# Reading a nanobody's interface with a bacterial GAF domain protein

The starting design is a 118-residue nanobody that sits against helices and a neighbouring loop of its target, a bacterial GAF domain-containing protein.

Target: MTTASSSASPVLSDIEQFSSLLERHGVHTALQYLNSRTSHRYTGIFRFDGDQLRNVALYDRRDPVNVVHGPDAPLEASYCILLTRQQSPLEITDAATDPRLSHLINKPVQSYCGVLIRDNEGRPFGSLCHFDTQRCQERTTDLPLMEAAADLLYNHLHPTDAK

Starting nanobody: QVQLVESGGGLVQAGGSLRLSCVVSGSISSSRIMGWYRQAPGKQRELVAAIIGNRAIYYVDSVKGRFTISKDNAKKTVYLQMNSLKPEDTADYFCNLLELSSNREEVWGQGTQVTVSS

Predicted complex (target, then binder):
């Protein structure tokens, strides 16, 4: 008997659970899992469409049973524009005091944690993010999980690209 | 019936470099975790680095900035570039594939020895 098994690290175990939920139960349940690990009210998938940000999926912990689609928005008015500029994860715990957002007059989103979703060529497709109208009391510790989830979500949504 | 064959291990002086290769028989899907683990004598096998799907990469802290995991889908090969090697990197290095699909399968290679002399 030579079957070796290893304990996956906590991060790999989290990714494995996310993937299983996504495959067995779909995007909504997968977003619910991600949202359960943060204090933010919302977790969403958005895609870039020229100068627009299109909602692909939205989970709202205050309405967890219903599949909800959020509104589309201009990309330049969204926090996701910062993701496209910096090409790296973005976390904002208090939008009212964050100097990176001084160009925005209206900031209804007060906390945000987001990563880019990239296609298989590495080009930005959209974003995976947690956000809330209230500031966040804790910084996320889940960035590795969010980045892996973004790649898995892209391939789930584009199965012909995932070969 | 996926098989993994590692190569590239050997003896190297501290500060040196090695590149490990792991050739995969069978298909590689975007729903896989491909990783490198290592096991020093008398120690538990530990994760070193992993690729999740096509792009997401994780490293343990002890190798960040020194090791690079990558893959070549056309050659069905996963690489571990190890730079700035230290004697504490001495171990058997194992390639691992975890299929994240509904059948959840895990496969190990037989390992390749890396010895870093001081």
């Amino acid at each position: 008997m030579t079957t070796a098994s290893s304990s996956a690290s906590p991060v790999l175990s989290d990714i494995e659970q996310f993937s299983s939920l996504l495959e067995r139960h779909g995007v909504h349940t997968a977003l619910q899992y991600l949202n359960s690990r943060t204090s933010h009210r919302y977790t969403g998938i958005f895609r870039f469409d020229g100068d627009q940000l299109r909602n692909v999926a939205l989970y709202d912990r205050r309405d967890p049973v219903n599949v909800v689609h959020g509104p589309d928005a201009p990309l330049e008015a969204s926090y996701c524009i910062l993701l496209t500029r910096q090409q790296s994860p973005l976390e904002i715990t208090d939008a009212a005091t964050d100097p990176r957002l001084s160009h925005l007059i209206n900031k209804p989103v007060q906390s945000y944690c987001g990563v880019l979703i990239r296609d298989n060529e590495g080009r930005p497709f959209g974003s995976l993010c947690h956000f809330d109208t209230q500031r966040c009391q804790e910084r996320t510790t889940d960035l590795p999980l969010m980045e892996a989830a973004a790649d898995l979500l892209y391939n789930h949504l584009h199965p012909t690209d995932a070969k | 019936q996926v098989q993994l064959v590692e190569s590239g291990g050997g003896l190297v002086q501290a500060g040196g470099s090695l590149r490990l290769s792991c050739v995969v028989s069978g298909s590689i899907s975007s729903s896989r975790i491909m990783g490198w683990y290592r096991q020093a004598p008398g120690k538990q096998r530990e994760l070193v680095a992993a690729i999740i799907g096509n792009r997401a990469i994780y490293y343990v802290d002890s190798v960040k900035g020194r090791f690079t995991i990558s893959k070549d889908n056309a050659k069905k090969t996963v690489y571990l570039q190890m730079n700035s090697l230290k004697p504490e990197d001495t171990a058997d290095y194992f390639c691992n594939l975890l299929e994240l699909s509904s059948n959840r399968e895990e496969v190990w290679g037989q390992g390749t020895q890396v010895t870093v002399s001081s």

Residues are numbered sequentially along each chain, not by an antibody scheme. The binder's I33 (CDR1), L47 (framework) and A50, I52, A56 and Y58 (CDR2) cover a hydrophobic patch formed by target V11, L12, I15 and A148. Binder N54 and R55, also in CDR2, reach target R118, D119, N120 and D151. From CDR3, L98, L100 and R104 gather around target E16.

Every structure and outcome here is computed, with nothing measured in a laboratory. Each design is made from the best design so far and compared with it.

## Y58F

Does Y58F strengthen or weaken the complex with the target?

Result: It is predicted to weaken it. Y58 in CDR2 rests against target V11, and with phenylalanine the binder cannot be placed reliably. Only the hydroxyl is removed, which suggests that it matters, though the contacts do not show why.

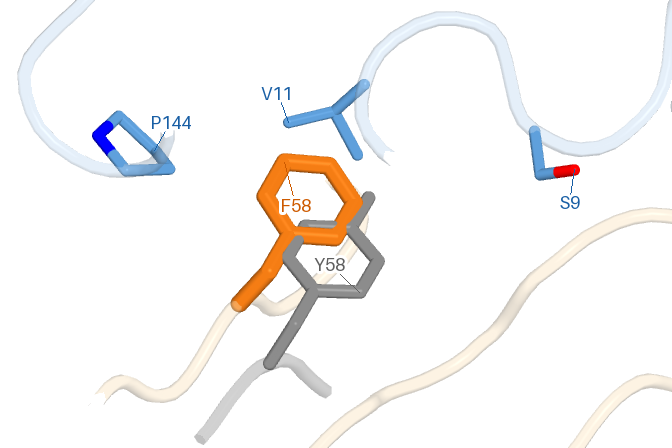
Y58F beside target S9, V11 and P144, with the old side chain gray, the new one orange and target residues blue. Dashes in these pictures mark polar contacts in a single prediction; a bond that most other predictions lack is treated as absent in the text.

## A50F/L98S/S102Y

Can you tell whether A50F/L98S/S102Y affects binding?

Result: It seems to: predicted binding weakens greatly, and no dependable pose emerges. Beforehand, A50 touches target L12, L98 lies against E16 and S102 grazes E23. Crowding at 50 or lost packing at 98 could be responsible, but this design cannot separate the substitutions.

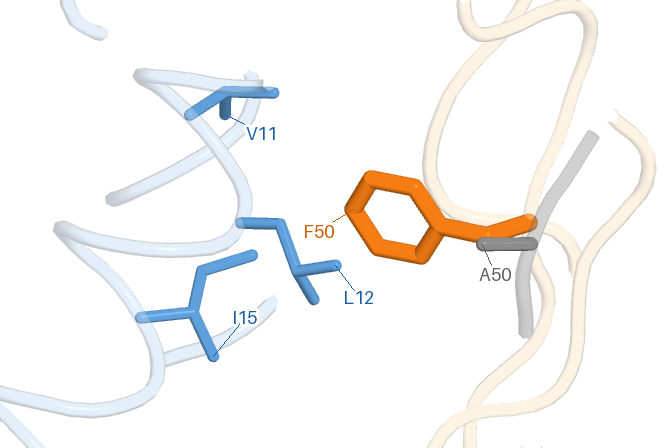
A50F with target V11, L12 and I15.

## S102N

Would you expect S102N to destabilise the complex?

Result: No, predicted stability stays about the same. S102 in CDR3 only brushes target E23, and asparagine is similarly loose against E23 and R24. Exchanging small polar residues at the rim seems to matter little, and serine stays.

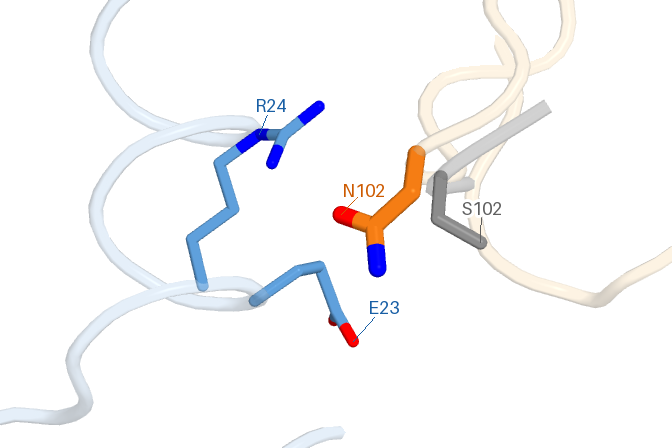
S102N near target E23 and R24.

## A50R

Is the A50R variant a weaker or stronger partner for the target?

Result: Much weaker, the prediction suggests, with no trustworthy binding position. A50 in CDR2 sits against target L12, where a long, charged side chain probably suits neither the space nor the hydrophobic surroundings. Excess bulk would also fit the design containing A50F.

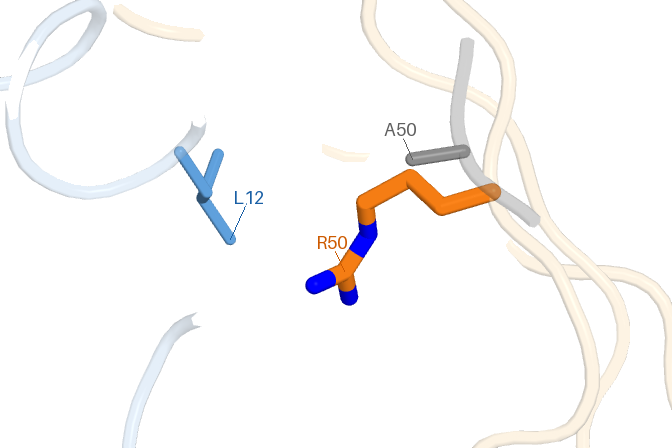
A50R beside target L12.

## L98Q

Would L98Q make the nanobody bind any differently from the best design so far?

Result: Yes, it is predicted to bind far more weakly. L98 in CDR3 leans on target E16, while the glutamine variant has no reliable pose. A neutral amide may give up leucine's nonpolar packing without offering the glutamate enough in return. The starting design remains the best so far.

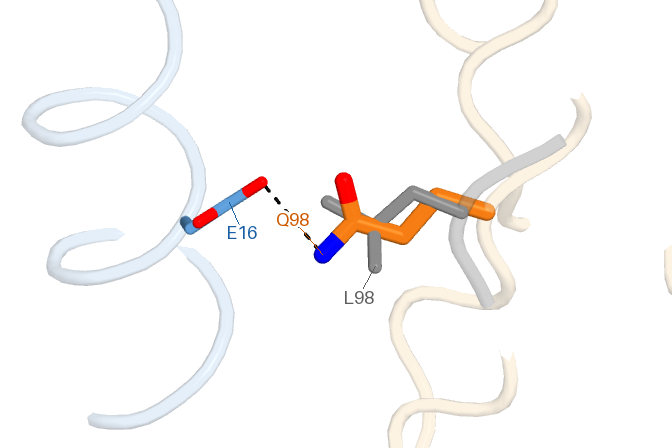
L98Q beside target E16.

## R55H

Does R55H strengthen or weaken the complex?

Result: It strengthens the modelled complex greatly and is carried forward. R55 in CDR2 hydrogen-bonds to the backbone of target D119 and N120 but lies against R118, another positive residue. Histidine keeps the N120 bond, nestles against N120, G122 and D151, and bonds to D151 through its own backbone.

A compact, largely neutral ring plausibly fits this loop better and eases charge repulsion. Elsewhere, binder L100 gains target L152, while A50 and I52 lose contact with target L12.

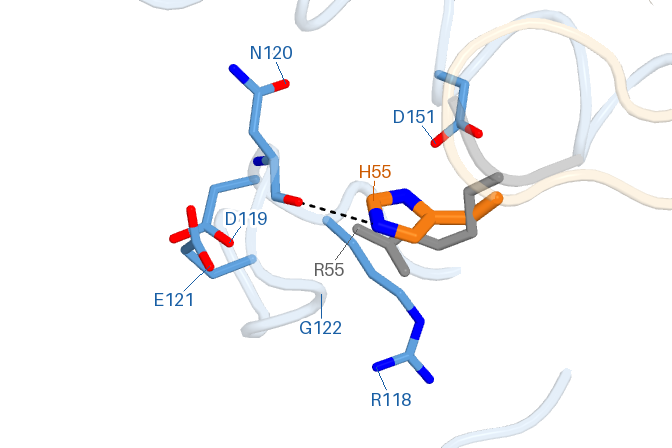
R55H with the target's R118–G122 stretch and D151.

## S102R

Can you tell whether S102R affects binding?

Result: It doesn't appear to in the prediction, and it is not kept here. The backbone of S102 now hydrogen-bonds to target E23, whereas arginine merely skims R24. Binder I52 picks up target L152, so the lost bond may be either minor or offset.

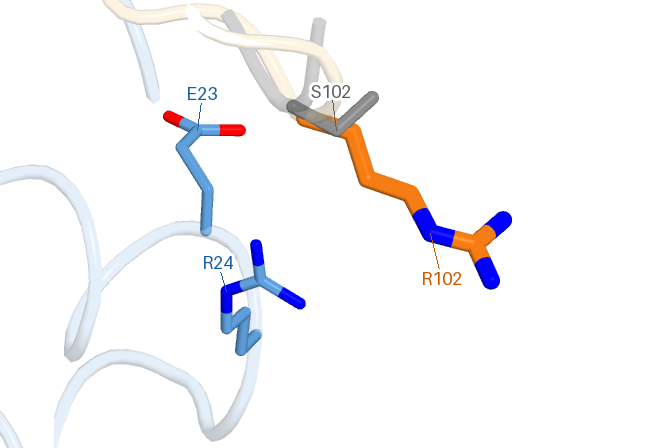
S102R near target E23 and R24.

## S29P/L98K

Would you expect S29P/L98K to destabilise the complex?

Result: No, computed stability is essentially unchanged, and the pair is set aside. Position 29 in CDR1 has no lasting target contact as either residue. K98 preserves the packing against target E16 and adds a salt bridge. Lysine's long hydrocarbon stem and positive tip may explain why it is tolerated where glutamine, in an earlier background, is not.

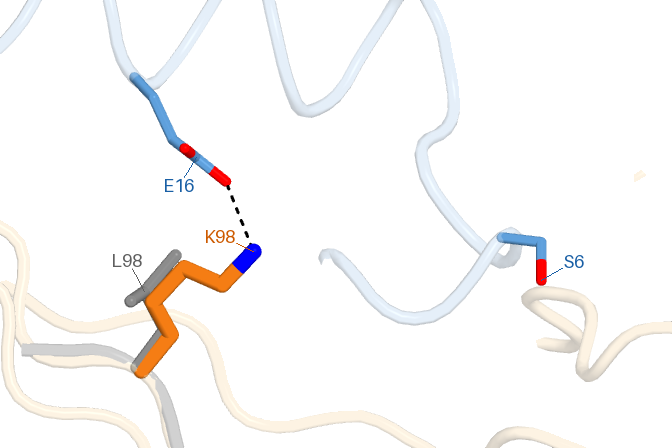
L98K with target S6 and E16.

## S101T

Is the S101T variant a weaker or stronger partner?

Result: Apparently neither, as modelled, so serine stays. Both residues at this CDR3 position scarcely reach target E23, presumably leaving the added methyl group little to do.

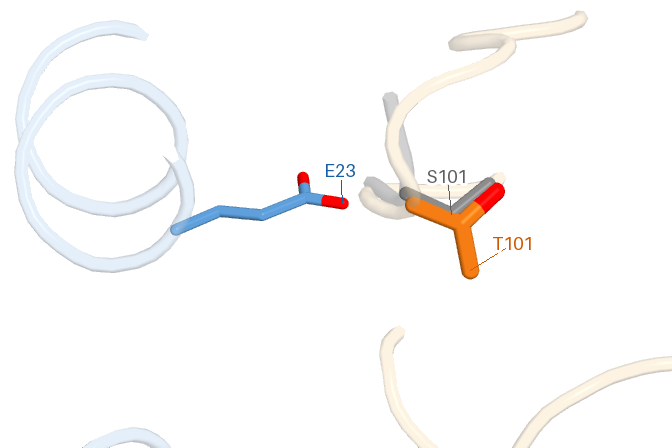
S101T near target E23.

## G53S/N54R

Would G53S/N54R change how the nanobody binds?

Result: Yes, binding is expected to be much weaker. In CDR2, S53 gains a hydrogen bond to target D151, which glycine hardly touches. However, R54 only rests against target N120, where asparagine makes a hydrogen bond, and binder H55 loses its bond to the N120 backbone. Disturbed bonding to this loop is a plausible cause, though neither substitution is tested alone.

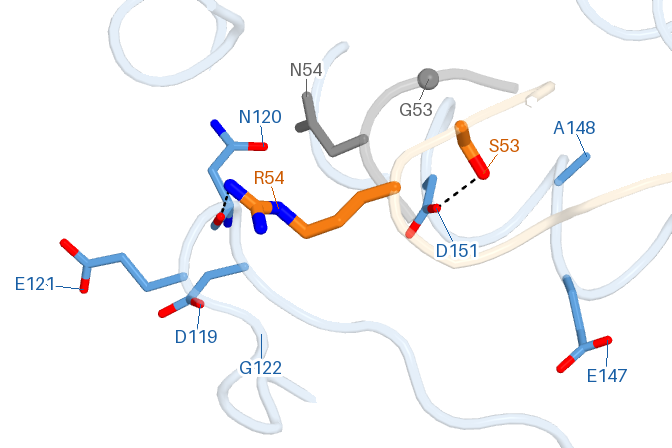
G53S/N54R with the target's D119–G122 loop, E147, A148 and D151.

## L100I

Does L100I strengthen or weaken the complex?

Result: It weakens the predicted complex. L100 in CDR3 spans target E16, S19 and L152, and isoleucine keeps E16 and S19 but misses L152. Binder N54 also loses its backbone bond to target D151. The residues are isomers, so shape is the likely issue: branching nearer the backbone may reduce the reach across the site.

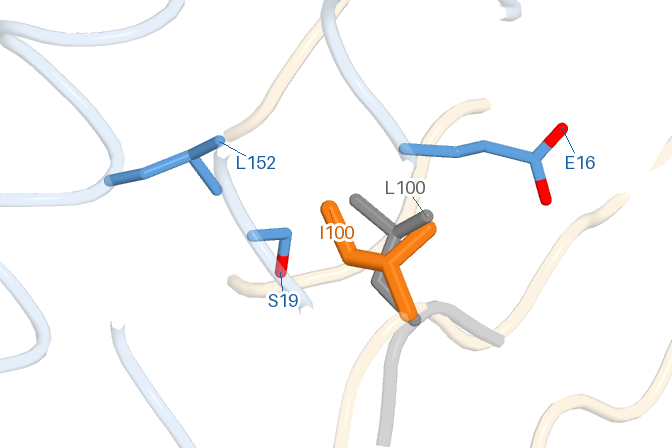
L100I among target E16, S19 and L152.

## S30R/S102R

Can you tell whether S30R/S102R affects binding?

Result: It seems to: predicted binding improves, and both substitutions join R55H. S30 in CDR1 touches target A162. Arginine instead lies along N155, hydrogen-bonds to it and reaches the backbone of H158 and D161, as suits a long side chain rich in hydrogen-bond donors.

R102 only grazes target E23. Since S102R alone makes no clear difference in the same background, S30R probably supplies the gain.

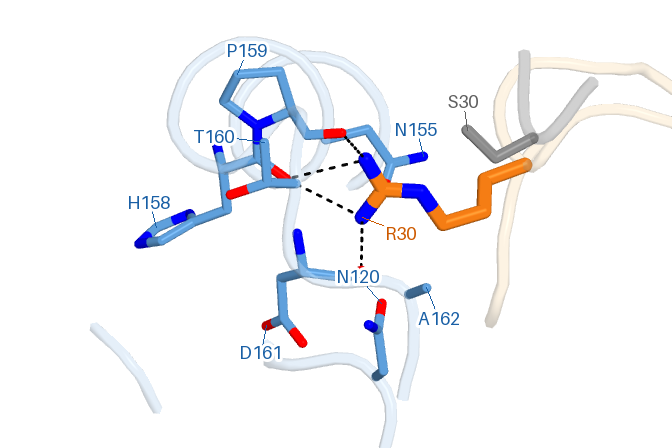
S30R with target N120, N155 and the H158–A162 stretch.

## S31T/N54L

Would you expect S31T/N54L to destabilise the complex?

Result: Yes, the complex is predicted to be less stable. Position 31 in CDR1 stays at the fringe of target L152 and N155. L54 touches target N120, but the hydrogen bonds N54 makes to N120 and D151 are gone. As with N54R, lost polar contacts are the likely explanation, although the companion substitution may contribute.

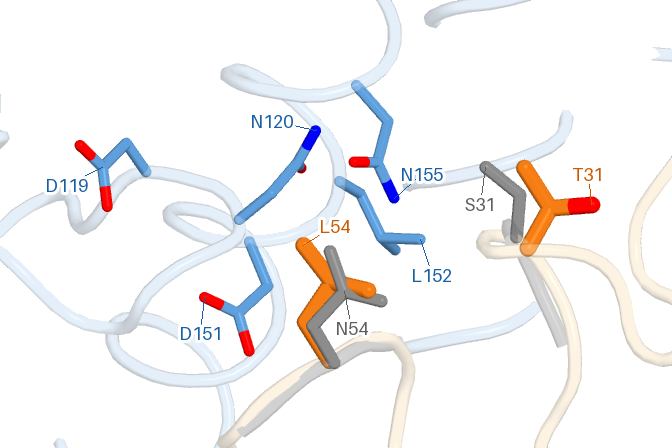
S31T/N54L with target N120, D151, L152 and N155.

## S31D/G53S/L98K

Is the S31D/G53S/L98K variant a weaker or stronger partner?

Result: Stronger, according to the prediction, and all three substitutions are carried forward. D31 turns a glancing approach into packing against target L152 and a hydrogen bond to N155. S53, replacing a glycine that skims target D151, also bonds to N155, and K98 adds its salt bridge to target E16. Binder R30 shifts its bonding to the N155 backbone.

Short polar side chains appear well suited to the N155 amide, which both donates and accepts hydrogen bonds, but no single substitution can be credited. The presence of S53 here also points to N54R as the likelier problem in G53S/N54R.

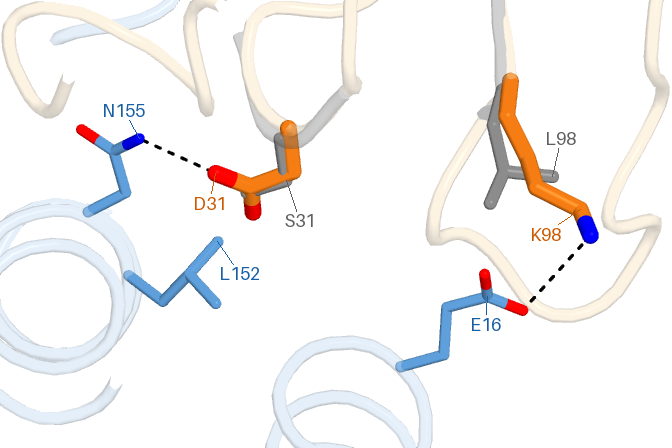
S31D and L98K with target E16, L152 and N155.

## R30I/H55R

Would R30I/H55R make the nanobody bind any differently from the best design so far?

Result: Yes, far more weakly in the prediction, and the pose shifts. I30 touches target A162 but cannot replace arginine's bonds to the N155 and H158 backbone. R55 trades histidine's bond to the target D119 backbone for salt bridges with E147 and D151, while bringing its charge close to R118. Binder S53 and N54 lose their bonds to target N155 and N120 respectively. The new salt bridges apparently cannot repay the combined disruption.

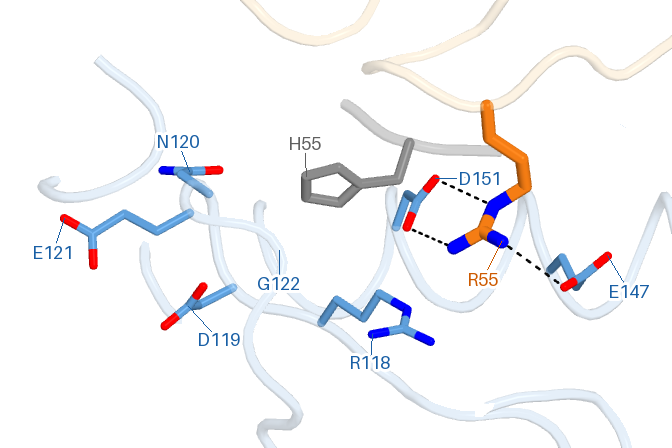
H55R with the target's R118–G122 stretch, E147 and D151.

## R102K

Does R102K strengthen or weaken the complex?

Result: It is predicted to do neither, and arginine stays. R102 now rests against target E23, while lysine makes only faint contact. The charge is conserved, and this rim position again looks tolerant.

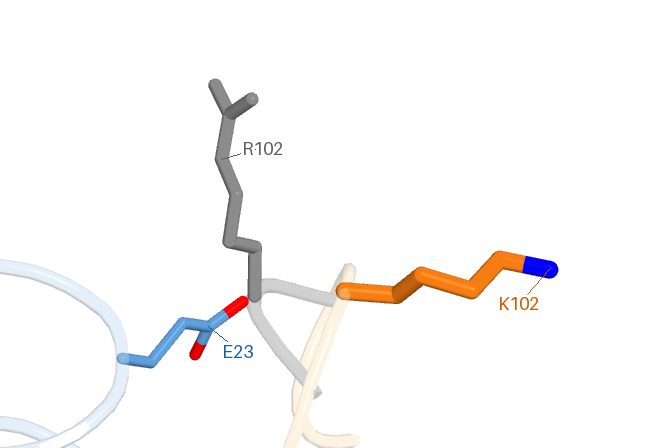
R102K near target E23.

## R30Y/N54L/R104L

Can you tell whether R30Y/N54L/R104L affects binding?

Result: It seems to: computed binding weakens sharply, and the binder's placement becomes uncertain. Beforehand, R30 bonds to the backbone of target N155 and H158, N54 bonds to N120 and N155, and R104 in CDR3 just brushes E16 and S20. Losing the hydrogen bonds at 30 and 54 is a reasonable explanation, but each substitution's share is unknown.

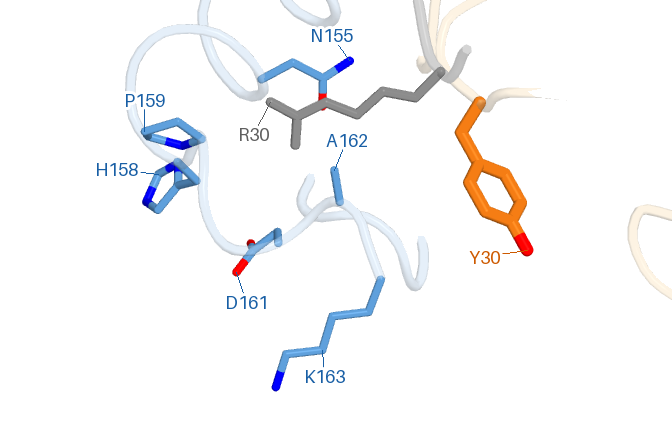
R30Y, laid onto the earlier design's pose, near target N155, H158, P159 and D161–K163.

## D31W/S53N/R102T

Would you expect D31W/S53N/R102T to destabilise the complex?

Result: Yes, a large loss of stability is predicted. W31 gives up aspartate's hold on target L152 and N155 and finds no stable contact. N53 keeps serine's bond to target N155 and adds contacts with D151 and L152, while T102 hardly reaches E23. Binder R30, though unchanged, loses its grip on target N155 and H158. Added bulk at 31 or 53 may displace CDR1, but the effects cannot be separated.

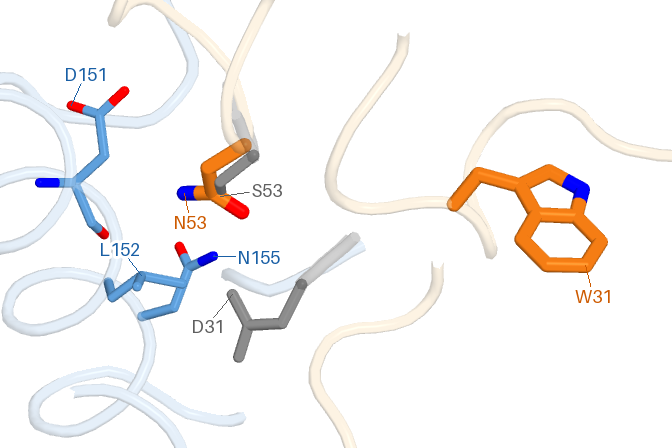
D31W and S53N with target D151, L152 and N155.

## What this target wants from a binder

The best design overall is S30R/S31D/G53S/R55H/L98K/S102R. It is predicted to bind far better than the starting nanobody, with a confidently modelled interface.

Final nanobody: QVQLVESGGGLVQAGGSLRLSCVVSGSISRDRIMGWYRQAPGKQRELVAAIISNHAIYYVDSVKGRFTISKDNAKKTVYLQMNSLKPEDTADYFCNLKELSRNREEVWGQGTQVTVSS

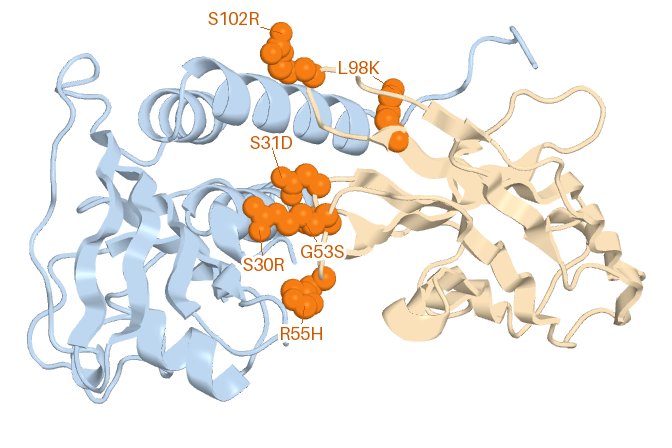
The whole final complex, with the target pale blue, the binder pale orange and side chains that differ from the start as orange spheres.

The predictions favor hydrophobic cover over target V11, L12, I15 and A148, supplied by binder I33, L47, I52, A56 and Y58. Tyrosine is preferred to phenylalanine at 58, and position 50 does best kept small. In CDR3, leucine at 100 bridges target E16, S19 and L152, and either leucine or lysine at 98 suits E16.

On the polar side, they favor closely fitted hydrogen bonds. These come from histidine at 55 and asparagine at 54 against target D119, N120 and D151, and from arginine at 30 reaching the backbone of target N155 and H158. Short polar residues at 31 and 53, which enter together with K98, complete the network around target N155. Binder positions 101 and 102 tolerate the single substitutions tried.

The predictions argue against arginine at 50, glutamine at 98, isoleucine at 100 and arginine at 55 beside target R118. With less certainty, because the evidence comes from combined substitutions, they also discourage replacing N54, putting hydrophobic residues at 30 and adding bulk at 31 or 53.